The target is a dynamin-type G domain-containing protein from a flowering plant (Mesangiospermae), and the chain used here may be only one domain of it. The site combines the side of a β-sheet with neighbouring helices and loops, presenting hydrophobic patches among polar side chains and exposed backbone.

Target sequence: MENLISLVNKLQRACTALGDHGEESALPTLWDSLPSIAVVGGQSSGKSSVLESVVGKDFLPRGSGIVTRRPLVLQLHRIDGDREYAEFMHVPRKRFTDFAMVRKEIADETDRQTGHGKGISSVPIHLSIFSPNVVNLTLIDLPGLTKVAVEGQPESIVQEIENMVRAFIEKPNCIILAVSPANQDLATSDAIKISREVDPKGERTFGVLTKIDLMDKGTDAVDVSSTIKC

The binder is a nanobody, with the starting sequence: QWQLVESGGGLVQAGGSLRLSCTASGFTVGDATMGWYRQTAGNEREWVALISSLGGSGYADSVKGRFTISRDNAKNTVYLQMNSLKPEDTAVYYCTAIGQSPYEQRYEQYWGQGTPVTVSS

Modelled complex:
């Protein structure tokens, strides 16, 4: 958790140095100037744990295989007080205060659009989370990259996921958060590979190694974005 | 500025069809999630359909199989083909765009003026 907050703070500082054109003393906070951060990773890379660590809540569906089957556009809004709640664009005027119900709604709405199979959809789910414990930030969770279709999936799903991820991260005003397991060779990371295709200079790509950052205190995380320039 | 202009509403008999159009200016419809909501008198707007920037579509359960959303990027226009219309489909239909401008960190939602649809029995 603290490592992810530190990484996000580094992102804020780096992007401010690149994009701040004379908005010095009048700007409210650096978080308001950050572009969207797209979170990219392979299946089982720990991508959901990274997102939940930034939010400080368990709100994403869990399971084996392709768990995220639609893009999730997550807008975090910092508020005063002690209240924490979420709102979905497709369920207007309902405040979710129970984040287990947020998890259920993400899964249910995904199923409504893809049928209860293993299909994917490019239609985003739009979710806002309001909390005093978050920063103002837009995160985009994308389906996990995969090298093969498994039983029950169309053969085209590999390319469909890749095309969807590329469409979000190729936009120049998007920061790429490339998530890889710490126990995997970075040369084989699909997240790094696709990120280099759209950001060959690494100017907007940041790397996160998982499992070590979330569970093990004795191992240094390797920042795969050591070549990142914002 | 992002602007949306709807057209194609009108009066139709139950079982009939209409096609609504929504032409965008100030942005490219291919860069945004586009969609349709509708509102009956005295009620909140309800979601009808969305189409993503990648062409994937989603529908409310009440219209699945009867309505089809589509996009023509060359005309910067989104369509809602409404078939097998029912009196319950009577509403003002609003086009919406959801997206992020180059200068904004948030996704914002923009609305058209609305086009009324009346389905008579």

Residues are numbered sequentially along each chain, not by an antibody scheme. All structures, and all judgements of whether a substitution strengthens or weakens binding, are computed rather than measured.

In the starting model, the binder's CDR2 sits against the target loop containing Ser122 and Val123. CDR3 reaches across target Met89, His126 and Val73 to the segment around Pro35, while the framework meets target Arg93 and Arg112. Each mutant is built on and compared with the running best, initially the starting design.

## G56L/Y107N

G56L/Y107N scores below the starting design and is set aside. Binder Gly56 makes a backbone hydrogen bond to target Ser122, and binder Tyr107 lies against target Val73, His126 and Ile140. The mutant cannot be placed reliably, so its contacts are unknown. Asparagine would cover less of the sheet and leucine might crowd CDR2, but the two effects cannot be separated.

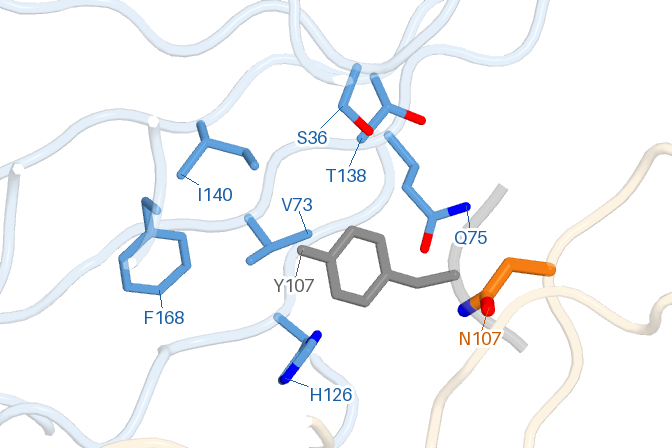
Y107N overlaid on the earlier pose, with the old side chain gray, the new one orange, and target residues including Val73, His126 and Ile140 blue. These views use one predicted model apiece and draw its polar contacts as dashes; the text goes by what most predictions agree on, which may be fewer bonds.

## S52W

On its own, S52W scores below the running best. Binder Ser52 hydrogen-bonds to target Ser122 and fits closely against that residue and Val123. No dependable pose emerges with tryptophan, whose large ring probably cannot fit the space that suits a small hydroxyl.

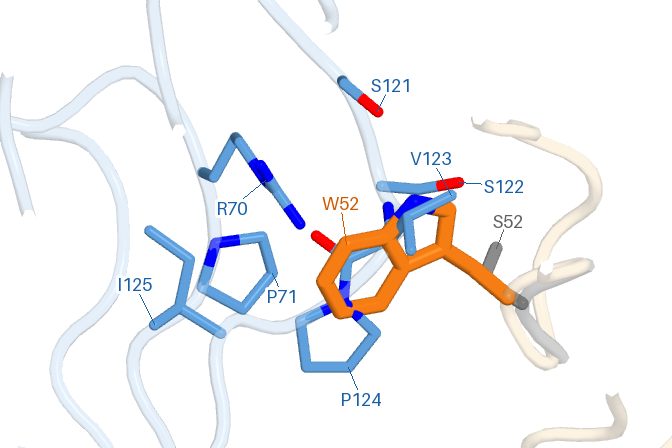
S52W overlaid on the earlier pose, beside target Ser122, Val123 and Pro124.

## E104T

E104T scores far above the starting design and becomes the running best. Glu104 in CDR3 has no stable target contact, and threonine only grazes target Asp32. Its neighbours change more: binder Gln105 gains a hydrogen bond to target Asn173 while leaving Pro35, and binder Arg106 now rests on target Gln75 and bonds to the backbone of Leu76. Removing a negative charge near Asp32 may relieve repulsion and let the loop settle.

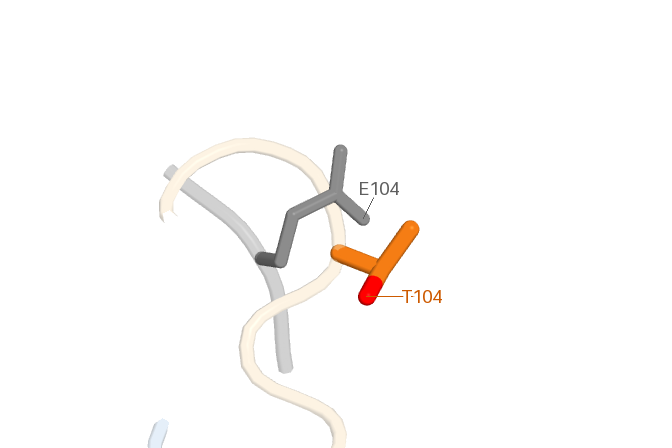
E104T, with no target residue close enough to be drawn.

## S57T/G99L

S57T/G99L scores above the running best, and both substitutions are carried forward. In CDR2, Thr57 brushes target Ser121 and Val123, where serine had no steady contact. CDR3 position 99 has none before or after. Elsewhere, binder Tyr37 gains packing against target Pro92 and binder Gln105 returns to Pro35, while binder Arg106 loses a hydrogen bond to target His77. The benefit may come through loop shape, though neither substitution can be credited alone.

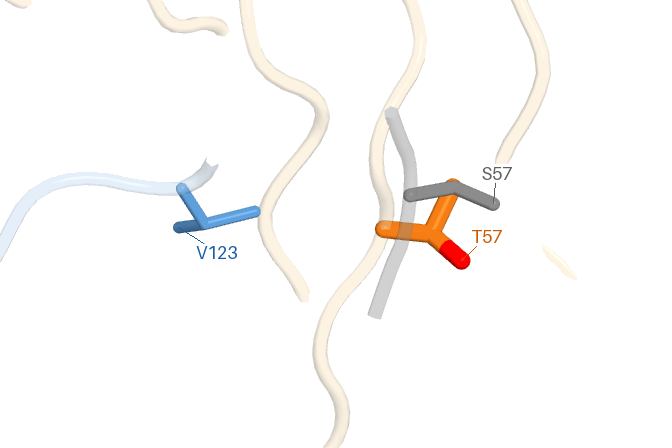
S57T beside target Val123.

## T57Q/R106S

With T57Q/R106S, the design scores below the running best. Binder Arg106 lies along target Gln75, Asn136 and Leu137, hydrogen-bonding to Thr138 and to the backbones of Leu76 and Leu137. The much shorter serine only skims Gln75 and Thr138. Position 57 remains peripheral as glutamine, so loss of the arginine network is the likelier cause.

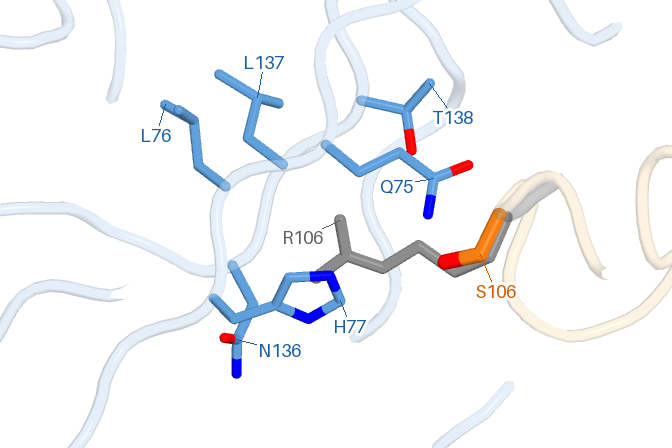
R106S with target Gln75, Leu76, Asn136, Leu137 and Thr138.

## S52L/L54E

The S52L/L54E mutant scores far below the running best and has no reliable pose. Leucine at binder position 52 removes the hydroxyl that bonds to target Ser122 and adds bulk. Binder Leu54 normally rests on target Ser122, Met164 and Ala167, a largely nonpolar surface that would poorly compensate a glutamate for losing its water. Either change could contribute.

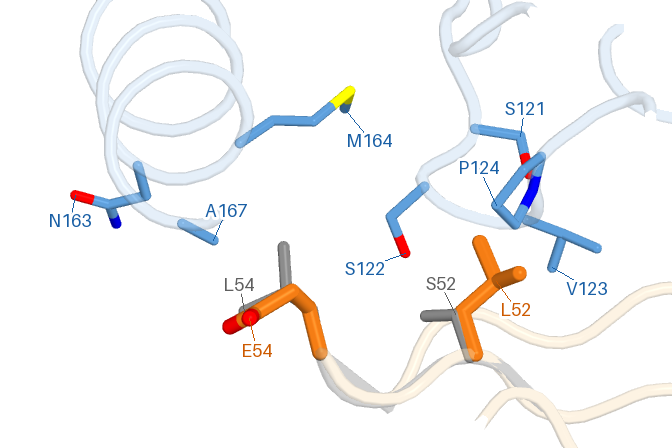
S52L/L54E overlaid on the earlier pose, near target Ser122, Val123, Met164 and Ala167.

## I98R

I98R alone scores far below the running best. Ile98 in CDR3 nestles against target Met89 and His126. The arginine mutant cannot be positioned with confidence, but a long, charged side chain is plausibly a poor match for a patch that accommodates a compact hydrophobic one.

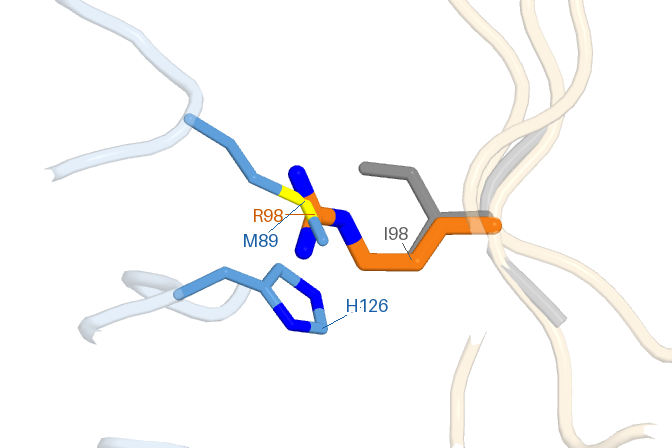
I98R overlaid on the earlier pose, next to target Met89 and His126.

## G56Q/T57M

G56Q/T57M scores far below the running best. Binder Gln56 packs against target Ser122 and bonds to its side chain and backbone, where glycine offered only a backbone bond. However, Met57 loses the light contacts of threonine, binder Tyr37 leaves target Pro92, and binder Tyr59 loses its backbone bond to target Gln113. The local gain seems to come at the cost of the wider fit, perhaps because CDR2 depends on the conformational freedom of glycine.

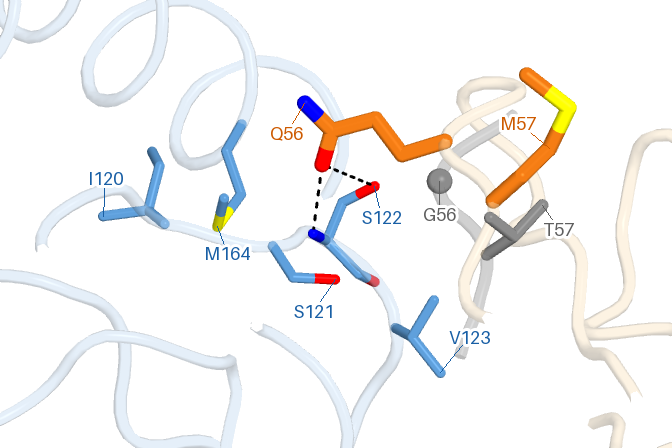
G56Q/T57M near target Ser121, Ser122 and Val123.

## R106K/Y107F

The pair R106K/Y107F scores far below the running best. Binder Phe107 keeps the tyrosine's packing against target Val73, His126 and Thr138, and its backbone bond to Gln75. Binder Lys106 merely brushes Gln75 and Thr138, and packing on target Pro92 by Tyr37 and on Met89 by Gln109 also disappears. Lysine preserves charge but lacks arginine's flat array of hydrogen-bond donors, which probably matters most, although a role for the tyrosine hydroxyl is not excluded.

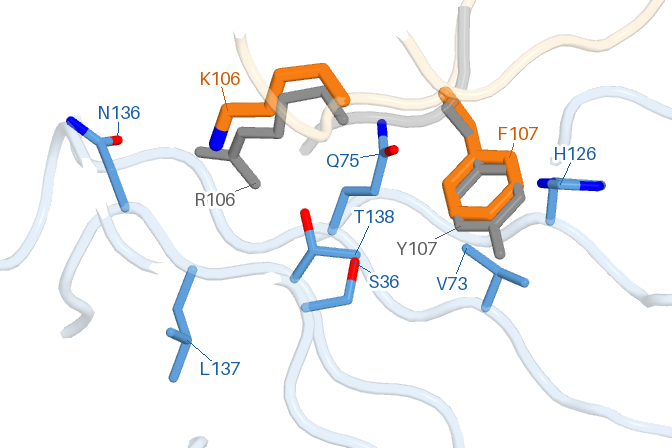
R106K/Y107F with target Val73, Gln75, His126, Leu137 and Thr138.

## G58R/Y103G

Combining G58R/Y103G gives a mutant that scores far below the running best. Binder Arg58 packs against target Gln113 and Val123, which glycine hardly reached, and forms a salt bridge with Glu109, but it also approaches the like charges of target Arg70 and Arg112. Binder Thr57 replaces Tyr59 in bonding to Gln113, and binder Tyr37 loses its hold on target Met89 and Pro92. Gly103 gives up a faint contact with target Ser33. Repulsion, a shifted fit or a looser CDR3 could each outweigh the salt bridge.

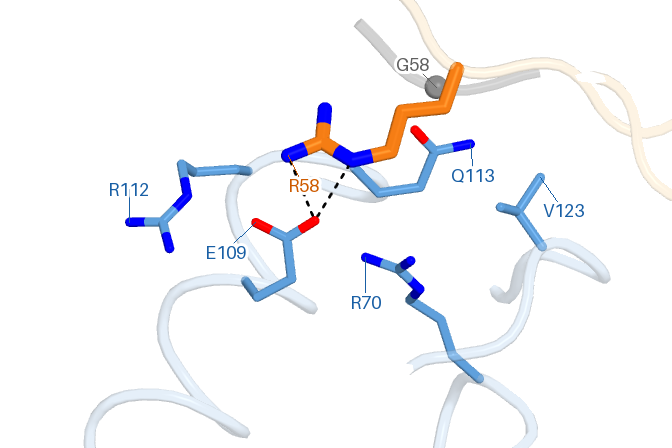
G58R among target Arg70, Glu109, Arg112, Gln113 and Val123.

## S52A/Y107H

S52A/Y107H scores far below the running best, leaving no trustworthy pose. Alanine at binder position 52 cannot make the serine's hydrogen bond to target Ser122. Histidine at 107 offers a smaller, more polar ring to the surface around target Val73 and His126. Both losses are plausible causes.

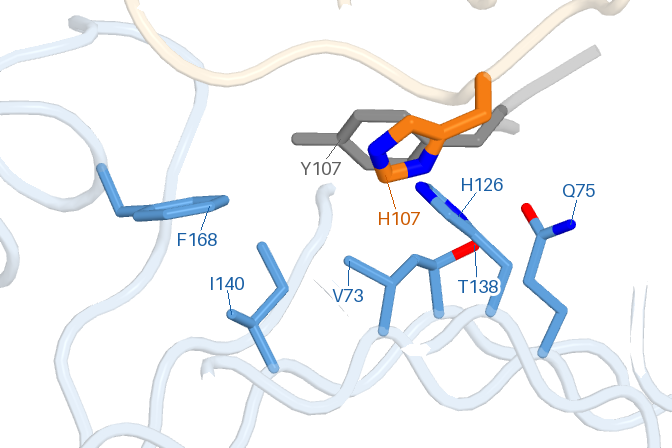
Y107H overlaid on the earlier pose, facing target Val73, Gln75, His126 and Thr138.

## L54I/Q105G

The design carrying L54I/Q105G scores below the running best. Binder Ile54 keeps contact with target Ser122 and Met164 but no longer reaches Ala167. Binder Gly105 loses the glutamine's packing against target Pro35 and Asn173, only grazing Ser36 and Thr138. The adjacent Arg106 loses its packing on target Gln75 and its bond to Leu137, and binder Tyr37 leaves Pro92. Gln105 may therefore help to position CDR3, though its effect is not isolated.

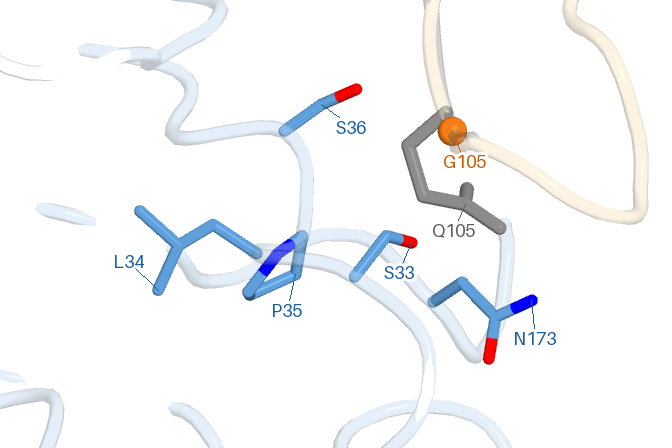
Q105G near target Pro35, Ser36 and Asn173.

## S52D/Y107W

S52D/Y107W scores far below the running best. The mutant's placement is too uncertain to assign contacts. Aspartate would bring a charge into the close fit between binder position 52 and target Ser122 and Val123, while tryptophan may be too wide for the tyrosine's place on the sheet.

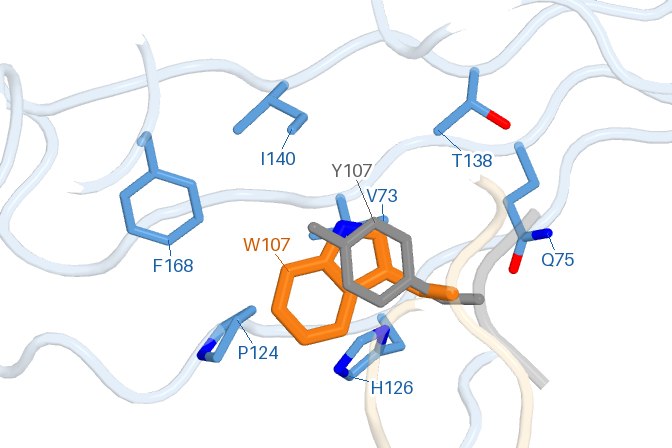
Y107W with target Val73, Gln75, His126 and Thr138.

## G30S/A32G

G30S/A32G scores above the running best and replaces it. Neither CDR1 position has a stable target contact before or after substitution, so the contacts do not explain the gain. An indirect effect on loop conformation is possible.

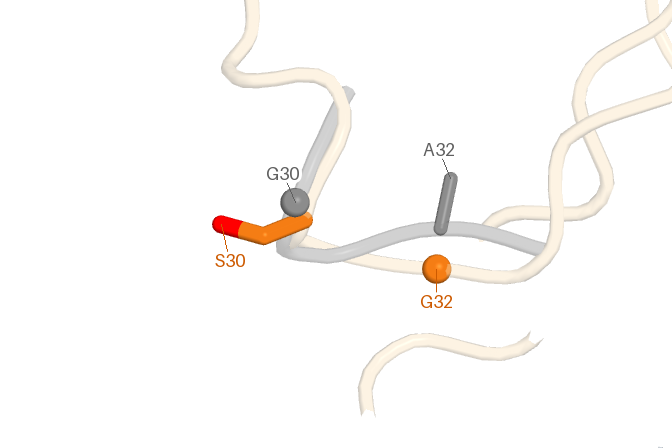
G30S/A32G, with no target residue near enough to be drawn.

## S52V/I98T

Against the new running best, S52V/I98T scores far below and yields no dependable pose. Valine removes the hydroxyl that binder Ser52 offers to target Ser122. Threonine at binder position 98 is smaller and more polar than isoleucine, and would probably cover target Met89 and His126 less well. Neither substitution is kept.

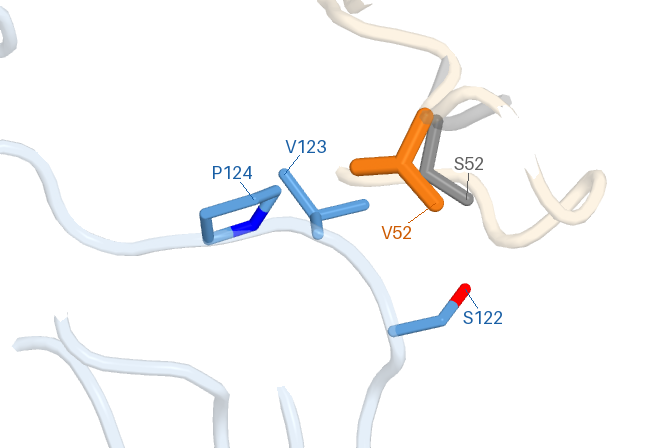
S52V overlaid on the earlier pose, beside target Ser122, Val123 and Pro124.

## The resulting design and its interface

The overall best design carries G30S/A32G/S57T/G99L/E104T. It scores far above the start, and its interface is predicted with confidence.

Its sequence is: QWQLVESGGGLVQAGGSLRLSCTASGFTVSDGTMGWYRQTAGNEREWVALISSLGGTGYADSVKGRFTISRDNAKNTVYLQMNSLKPEDTAVYYCTAILQSPYTQRYEQYWGQGTPVTVSS

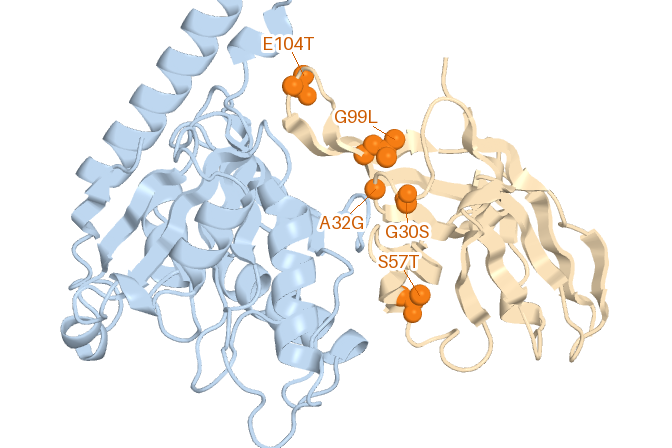
The whole complex, with the target pale blue, the binder pale orange and side chains that differ from the start as orange spheres.

The predictions favor a binder that holds the target's Ser122 loop with CDR2 and its sheet with CDR3. In CDR2, this means a small hydroxyl at Ser52, a hydrophobic Leu54 against the helix, and probably glycines at 56 and 58. In CDR3, it means a compact hydrophobic Ile98, Gln105 against target Pro35 and Asn173, Arg106 bonding to exposed backbone, and the aromatic ring of Tyr107. Among these positions, only 52 and 98 are tested by single substitutions, so the other preferences are less certain. Binder Tyr37, Glu44, Trp47, Tyr59 and Lys64 extend the interface over the target's Met89 to Arg93 loop and the helix bearing Arg112 and Gln113.

Predicted binding improves through positions that make little direct contact, most clearly with neutral threonine in place of glutamate at 104. The predictions disfavor bulk at 52, charge at the hydrophobic positions 54 and 98, lysine or serine in place of Arg106, and large CDR2 side chains that gain local contacts while the surrounding interface loses its own.